# A minibinder for an SCP domain-containing protein

Our target is an SCP domain-containing protein from a Flavobacteriaceae bacterium.

Target sequence: MKKGIHLLAILTFLLSFSCSPPSLEEELDFFGLEQTANEQNSAQEIGPLATEVFSLINSYRSDLNLADLKWSDLAYGLALNHNEHMVETESLNHDNFNWRKSKISLQENASDVAENISRHFVDSQEVLEAWLMNQIHRQHIEGDFNNSAVAVSTDGKGQYYLTQIYFKK

Starting binder: MKENLSSDKRLKLIKRDYRKMLKAMEEADGGNPEAYEEVRRLMRRALRRFNDDELSEFNTYLAEELKKRGREELFERFFGI

The predicted pose of the binder on its target:
């Protein structure tokens, strides 16, 4: 019984873990398809507001002599996906952040990843002001990052959800 | 750009301003658009007036008082988390 049964149990356990995630190409296709599908009939991204927040953050960073954040399409797709999750759950949360972080770390060779979230705002300046009131959010805005993206989504009921993802590569 | 005042003066300002914020938040939640703009003015004032540690104290006093009133949801509603 002994070592043979013990070894078989270990191999079974390892095989169970090795087949869980989809391939990188399947993940990229999934995000591409999701983005296309979400443009059809659901409450959609609010592009002008996302652009305003992104610009305000870079202006704030420039005033502090921090590096400009470059736009990342990968971070944008992940932020948009998370907004849809928050709309569906009707809550602010960081669910699946470790997965978003792992995705960015792998695909961008990033050394650090952070995110800020918000809802219940009416304009871009309000988002910046509210985030600066909180030490954790402010530390992300002022952090040693060089890439970012902002996504803004609506629940169709007059509420906005926003995710900004930052990373260093 | 933030003013440096004595420790007692700083604490009095924090307490005065968080109480104003609390009142404005409750009135804005009741549908008063002028109170909503007051919440935003008070945020901008706090950012000008207080350093990082003082902002943390301001937020702590505000959050604790909202919890005592059973209104924790107002903090997320106006600060976005």
């Amino acid at each position: 019984m002994k070592k043979g049964i013990h070894l078989l149990a270990i191999l079974t356990f390892l095989l169970s873990f090795s087949c869980s995630p989809p391939s990188l190409e399947e993940e990229l296709d999934f995000f591409g398809l999701e983005q296309t599908a979400n443009e059809q009939n659901s409450a959609q991204e609010i592009g002008p507001l996302a652009t305003e927040v992104f610009s305000l953050i870079n202006s704030y960073r420039s005033d502090l002599n921090l590096a400009d954040l470059k736009w990342s399409d990968l971070a944008y797709g992940l932020a948009l996906n998370h907004n849809e999750h928050m709309v569906e759950t009707e809550s602010l949360n960081h669910d699946n952040f470790n997965w978003r972080k792992s995705k960015i770390s792998l695909q961008e060779n990033a050394s650090d990843v952070a995110e800020n979230i918000s809802r219940h705002f009416v304009d871009s300046q309000e988002v910046l002001e509210a985030w600066l009131m909180n030490q954790i959010h402010r530390q992300h805005i002022e952090g040693d990052f060089n890439n970012s993206a902002v996504a803004v989504s609506t629940d169709g009921k007059g509420q906005y959800y926003l995710t900004q993802i930052y990373f260093k590569k | 750009m933030k003013e440096n005042l004595s420790s007692d003066k700083r604490l009095k300002l924090i307490k005065r301003d968080y109480r104003k914020m609390l009142k404005a938040m409750e009135e804005a939640d009741g549908g008063n658009p002028e109170a909503y703009e007051e919440v935003r003015r008070l945020m901008r004032r706090a950012l000008r007036r207080f350093n990082d540690d003082e902002l943390s104290e301001f937020n702590t006093y505000l959050a604790e008082e909202l919890k005592k009133r059973g209104r924790e949801e107002l903090f997320e509603r106006f600060f976005g988390i």

Every structure and binding effect we discuss comes from computation rather than measurement.

## Tyr36Gln/Ser56Val

We begin with Tyr36 in the binder's second helix, which hydrogen bonds to target Glu126, and Ser56 in its third, which grazes target Gln135. Tyr36Gln/Ser56Val is expected to lower affinity. The mutant has no reliable modelled position on the target. Glutamine can still hydrogen bond, so the missing ring may matter, though the valine could also be responsible. We keep the starting design as our template, the best design so far, on which each mutant is built.

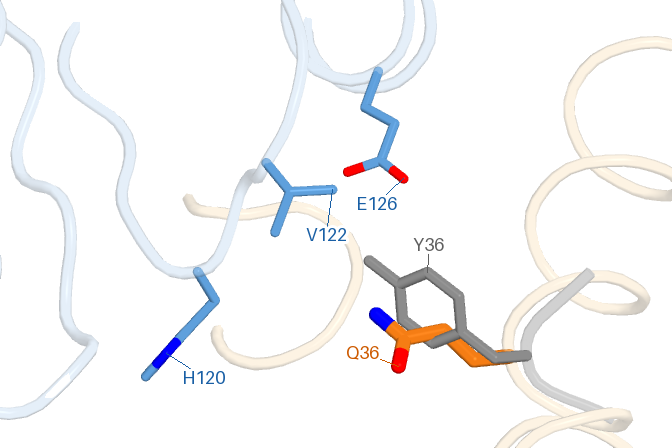
Tyr36Gln near target His120, Val122 and Glu126, with the old side chain gray, the new one orange and target residues blue. Each close-up shows one of several predicted models, with close polar atoms joined by dashes; only those that persist from model to model count as bonds in the text.

## Arg40Leu/Phe58Leu

In helix 2, binder Arg40 forms a salt bridge with target Asp123 and leans on Glu126. In helix 3, binder Phe58 rests against target Met133. The binder with Arg40Leu/Phe58Leu is predicted to fall far short of the template. Its placement is uncertain, but leucine cannot answer an acidic patch and offers methionine less surface than phenylalanine does. Either could hurt.

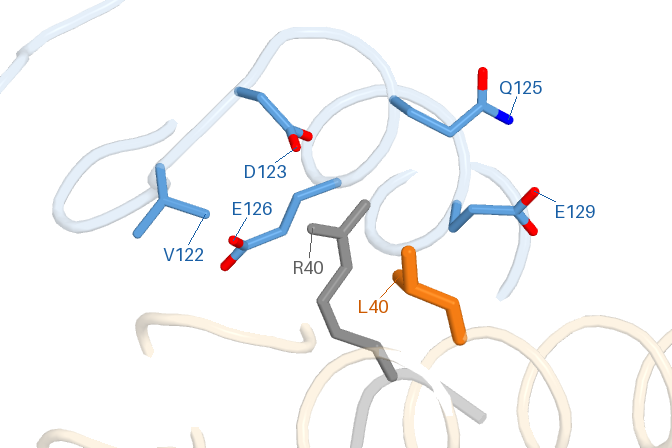
Arg40Leu near target Val122, Asp123, Gln125, Glu126 and Glu129.

## Tyr36Lys/Glu76Met

We return to binder Tyr36, the partner of target Glu126, and add Glu76 in helix 4, which touches target Leu92 and pairs with Arg119. If we introduce Tyr36Lys/Glu76Met, predicted binding weakens sharply. No convincing complex emerges. Lysine might seem a natural match for a glutamate, but this mutant gives up both a ring and an existing salt bridge.

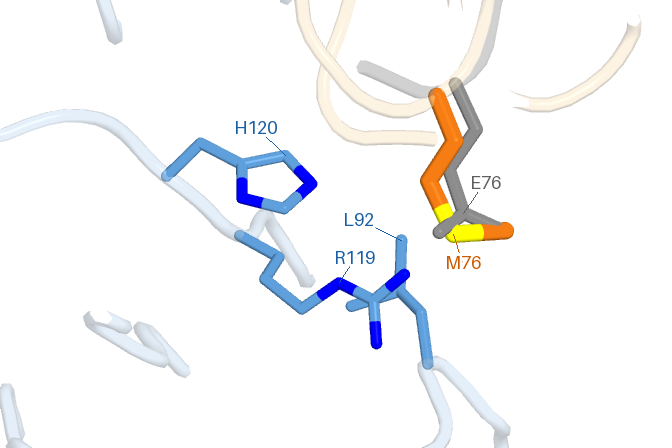
Glu76Met near target Leu92, Arg119 and His120.

## Ala46Val/Ile81Met

Binder Ala46, in helix 2, touches target Met133, while the terminal Ile81 lies against target Leu92, Ile117 and His137. For Ala46Val/Ile81Met, the computed verdict is little change, so the template stays.

Val46 still meets Met133. Met81 keeps Leu92 and Ile117, and its backbone hydrogen bonds to Ile117 and His137. Binder Met43 also settles against target Ala130. Both sites seem to accept a modest change of hydrophobic shape.

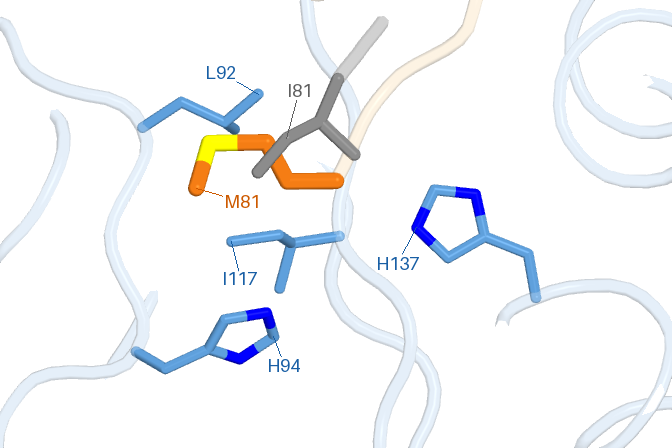
Ile81Met near target Leu92, His94, Ile117 and His137.

## Met43Leu/Arg44His

These are neighbours in binder helix 2. Met43 only brushes target Ala130 and Met133, and Arg44 lies along target Glu129 in a salt bridge. With Met43Leu/Arg44His, the modelled association deteriorates badly, and the binder finds no dependable position. Histidine is shorter than arginine and mostly neutral, so it probably cannot maintain the bridge. The branched leucine may also fit poorly.

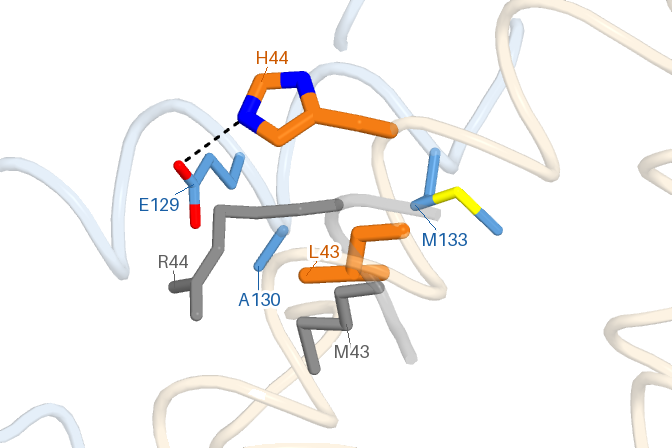
Met43Leu/Arg44His near target Glu129, Ala130 and Met133.

## Leu47His/Asp52Gln

Binder Leu47, in helix 2, sits against target Leu132 and Met133. Binder Asp52, in helix 3, forms a salt bridge with target Arg138. Leu47His/Asp52Gln is expected to lower affinity greatly. We have no trustworthy complex to inspect, but a polar ring facing hydrophobic side chains and the loss of a charge pair are both plausible costs.

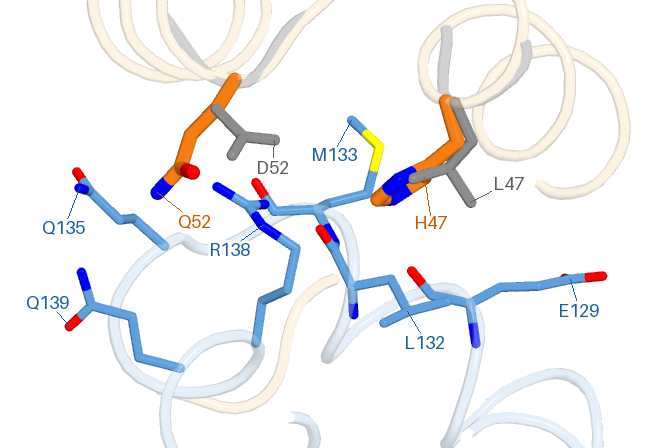
Leu47His/Asp52Gln laid onto the template's pose, near target Glu129, Leu132, Met133, Gln135, Arg138 and Gln139.

## Leu47Phe/Arg77Asn

Again we change binder Leu47, next to target Leu132 and Met133, now with Arg77 in helix 4, which rests on target His120. The binder with Leu47Phe/Arg77Asn underperforms the template by a wide margin in the prediction. Its docking is unresolved. Phenylalanine is hydrophobic but may be too bulky here, although this mutant alone cannot separate the two substitutions.

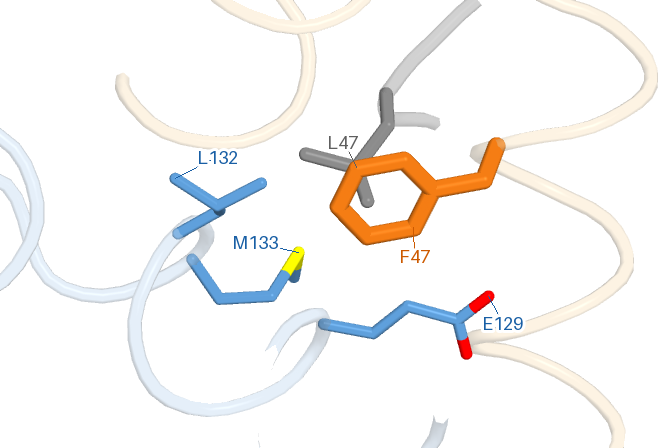
Leu47Phe near target Glu129, Leu132 and Met133.

## Tyr36His/Arg77Asn

Binder Tyr36 hydrogen bonds to target Glu126, and binder Arg77 lies against target His120. If we introduce Tyr36His/Arg77Asn, predicted binding improves greatly. This becomes our template.

His36 keeps the hydrogen bond and also nestles against Glu126. Asn77 stays on His120, bonds to it backbone to backbone, and hydrogen bonds to target Arg119. Elsewhere, binder Met43 meets target Ala130, the backbone of binder Phe79 bonds to target His137, and binder Ile81 trades packing against His137 for target Asn93. Binder Glu76 loses its hold on target Leu92 and Arg119.

Shorter polar side chains may let the binder sit more snugly, though we cannot credit either alone. Since Asn77 works here, Phe47 looks like the likelier problem in the previous mutant.

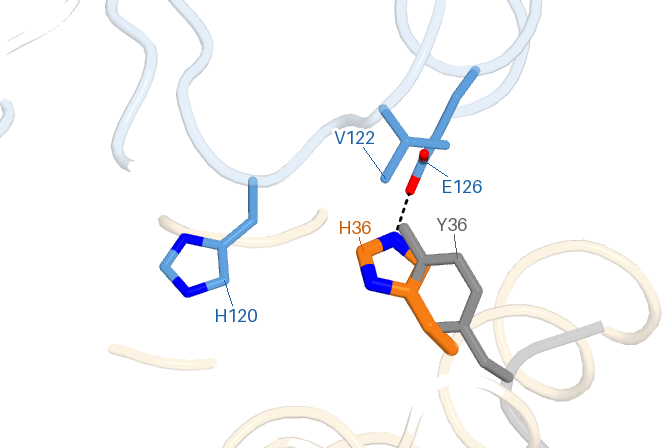
Tyr36His near target His120, Val122 and Glu126.

## Leu55Ala/Asn77Tyr

Binder Leu55, in helix 3, contacts target Met133, and our new Asn77 bonds to target Arg119 and His120. For Leu55Ala/Asn77Tyr, the computed verdict is much weaker binding, with no well-defined complex. Alanine probably leaves a gap beside the methionine, and tyrosine may be too large to reproduce asparagine's close hydrogen bonding.

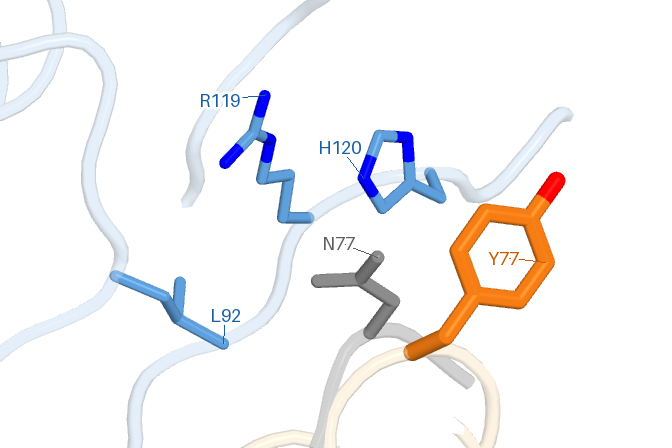
Asn77Tyr near target Leu92, Arg119 and His120.

## Leu55Phe/Glu76Gln

We stay with binder Leu55, against target Met133, and add binder Glu76, which now only skims target Leu92. With Leu55Phe/Glu76Gln, the modelled association deteriorates severely. The binder cannot be placed reliably. Since Glu76 makes so little contact, crowding by phenylalanine is the more natural suspect, although the lost charge could matter.

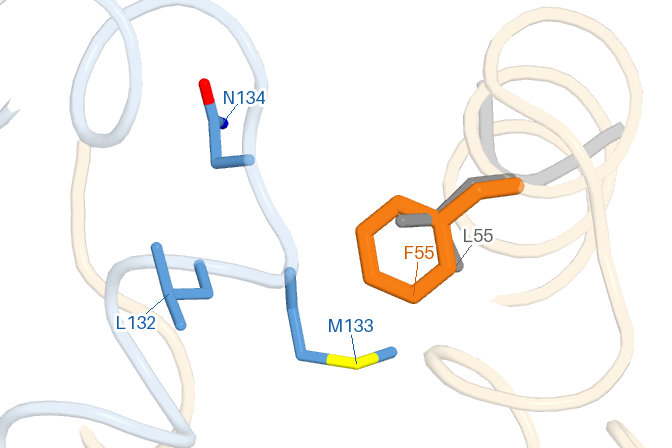
Leu55Phe laid onto the template's pose, near target Leu132, Met133 and Asn134.

## Leu55Ile/Asn59Leu

Both binder residues address target Met133: Leu55 touches it, and Asn59, a helical turn away, hydrogen bonds to its backbone. Leu55Ile/Asn59Leu is expected to reduce affinity drastically. The bound arrangement is uncertain. Leucine's side chain cannot make the asparagine's hydrogen bond, and isoleucine branches closer to the backbone, which may spoil the fit at 55.

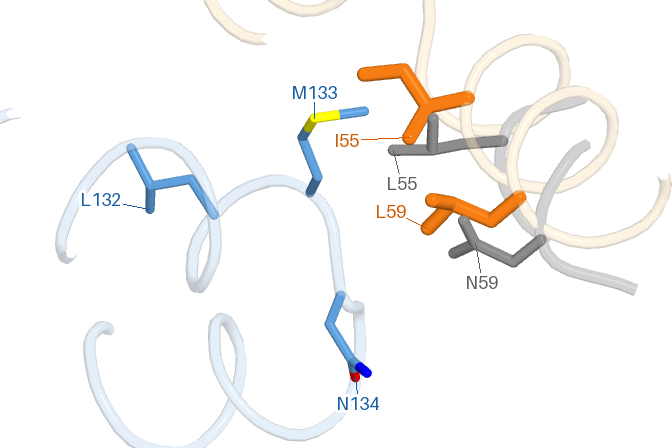
Leu55Ile/Asn59Leu near target Leu132, Met133 and Asn134.

## Arg44Lys/Leu47Glu

Binder Arg44 pairs with target Glu129, and binder Leu47 now touches Glu129 as well as Leu132 and Met133. The binder with Arg44Lys/Leu47Glu is predicted to trail far behind the template, without settling into a credible complex. Lysine preserves the positive charge. Glutamate puts an acid beside a hydrophobic patch and another acid, which seems the greater liability.

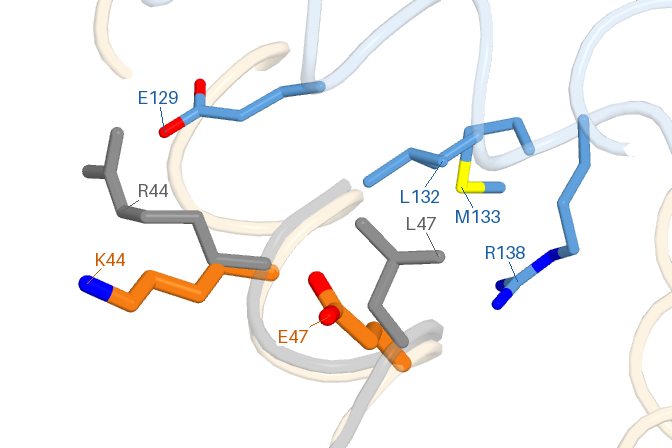
Arg44Lys/Leu47Glu laid onto the template's pose, near target Glu129, Leu132, Met133 and Arg138.

## Met43Trp/Asn77Gln

In this template, binder Met43 fits against target Glu129, Ala130 and Met133, while binder Asn77 engages target Arg119 and His120. If we introduce Met43Trp/Asn77Gln, predicted binding weakens greatly. We get no dependable structure of the pair. Tryptophan may overfill the space, and glutamine's extra carbon may carry its amide out of position.

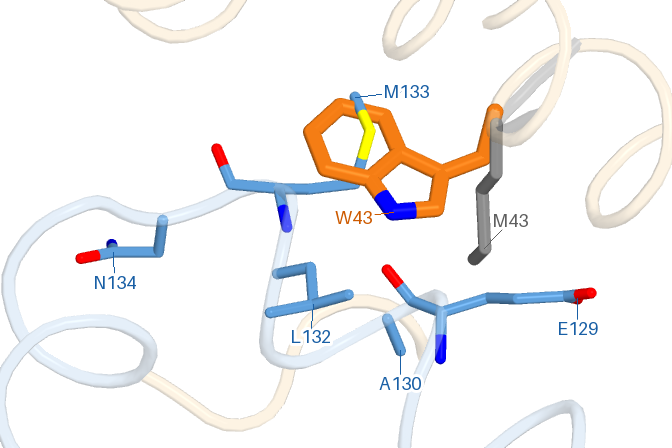
Met43Trp laid onto the template's pose, near target Glu129, Ala130, Leu132, Met133 and Asn134.

## Met43Ala/Ile81Asn

Next we pair binder Met43, on that same patch, with Ile81. The isoleucine touches target Leu92, Asn93, His94 and Ile117, and its backbone bonds to Ile117 and His137. For Met43Ala/Ile81Asn, the computed verdict is much weaker binding.

Ala43 reaches only Met133. Asn81 still touches Ile117 and makes backbone hydrogen bonds to His94 and His137, but lets go of Leu92 and Asn93. Binder His36 loses target Glu126, and binder Arg40 loses a salt bridge it had formed with target Glu129. New contacts from binder Phe79 and Gly80 evidently do not compensate. Removing hydrophobic bulk seems to shift the whole interface.

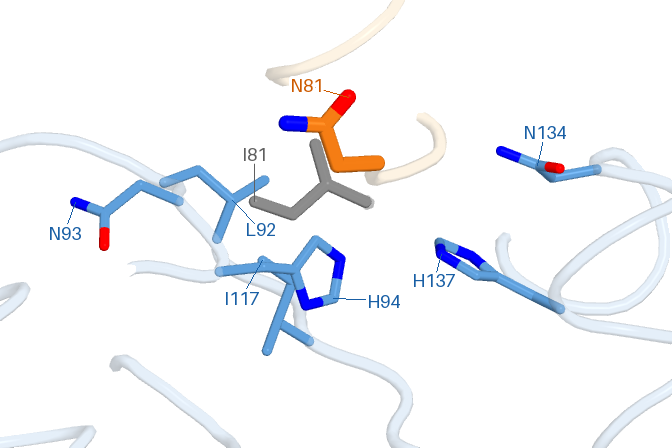
Ile81Asn near target Leu92, Asn93, His94, Ile117, Asn134 and His137.

## Arg40Lys/Glu76Asp

Binder Arg40 bridges to target Asp123 and Glu129 and leans on Glu126, while binder Glu76 just grazes target Leu92. With Arg40Lys/Glu76Asp, the modelled association improves, and we take this as the template.

Lys40 keeps Asp123 and Glu126 and gives up Glu129. It also meets target Val122, as binder His36 now does. Asp76 remains marginal, and binder Phe79 loses its backbone bond to target His137. The slimmer lysine may allow a closer fit around Val122 while retaining the charge, but we have not tested it alone.

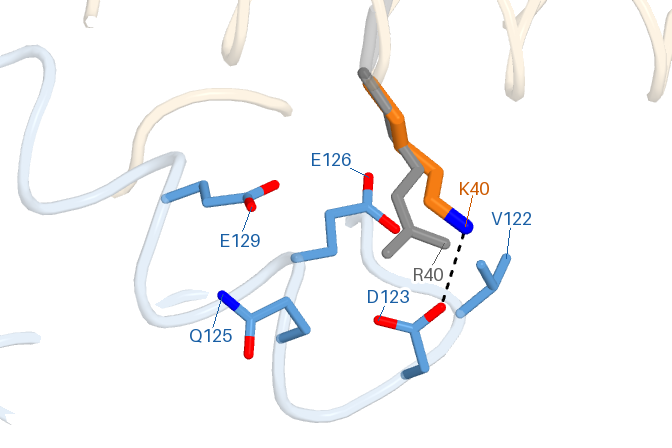
Arg40Lys near target Val122, Asp123, Gln125, Glu126 and Glu129.

## Ser56Asp/Ile81Lys

Binder Ser56 now has no lasting contact with the target, and binder Ile81 still lies against target Leu92, Asn93, His94 and Ile117. Ser56Asp/Ile81Lys is expected to leave affinity about the same, so the template stays.

Asp56 is likewise free of the target. Lys81 lies along Leu92 and Ile117, hydrogen bonds to the backbone of Leu92, and uses its own backbone to bond with His94, Ile117 and His137. Binder Asn77 loses its backbone bond to target His120. Lysine's long carbon chain probably stands in for isoleucine.

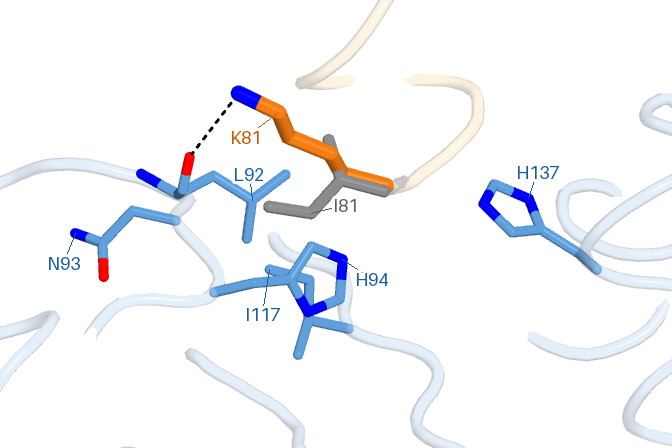
Ile81Lys near target Leu92, Asn93, His94, Ile117 and His137.

## Ser7Lys/Ile81Lys

Here the same change to binder Ile81, beside target Leu92 and Ile117, comes with one at Ser7 in helix 1, which has no persistent target contact. The binder with Ser7Lys/Ile81Lys is predicted to roughly match the template, which we keep.

Lys7 makes no lasting contact, and Lys81 repeats its previous interactions. Binder Asn77 swaps its backbone pairing with target His120 for another hydrogen bond to it, and binder Phe78 slips off His120. Two similar results suggest that lysine at 81 is simply tolerated.

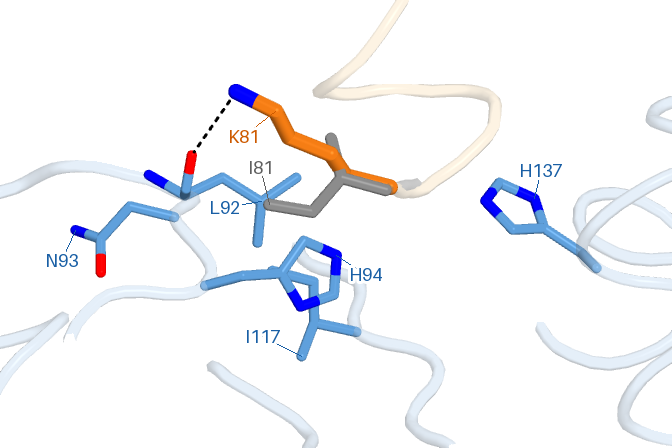
Ile81Lys, from the Ser7Lys mutant, near target Leu92, Asn93, His94, Ile117 and His137.

## What the target wants

Our best design carries Tyr36His/Arg40Lys/Glu76Asp/Arg77Asn. It is predicted to bind far better than the starting binder, with a confidently modelled interface.

Final binder: MKENLSSDKRLKLIKRDYRKMLKAMEEADGGNPEAHEEVKRLMRRALRRFNDDELSEFNTYLAEELKKRGREELFDNFFGI

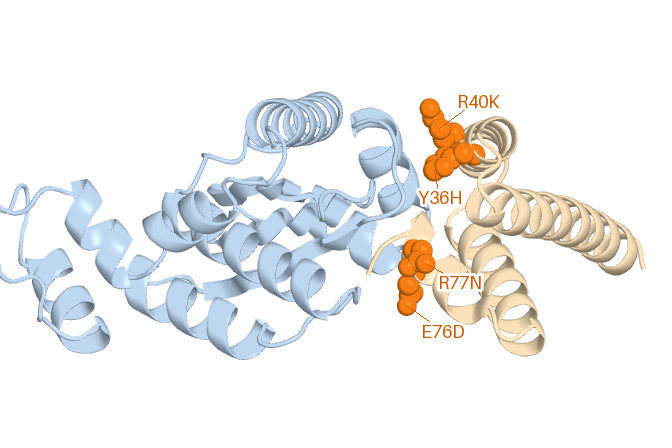
The whole final complex, with the target pale blue, the binder pale orange and the side chains that differ from the start as orange spheres.

The predictions favor a close hydrophobic fit around target Met133, made by binder Met43, Ala46, Leu47, Leu55, Phe58 and Phe79, with Asn59 bonding to the methionine's backbone. Valine appears acceptable at 46. Every mutant altering 43, 47 or 55 fares much worse, though always with a second substitution, so changes of size, shape or polarity there look risky.

Facing target Asp123, Glu126 and Glu129, the predictions favor a compact hydrogen-bonding ring at binder position 36 and positive charges at 40 and 44, best represented by His36, Lys40 and Arg44. Neutral replacements for those charges look worth avoiding.

Against target Arg119 and His120, they favor a short amide at binder position 77 over longer or bulkier side chains. At position 81, they favor enough carbon to cover target Leu92 and Ile117, whether from isoleucine, methionine or lysine, while the backbone bonds to Ile117 and His137. The shorter, polar asparagine looks like one to avoid there.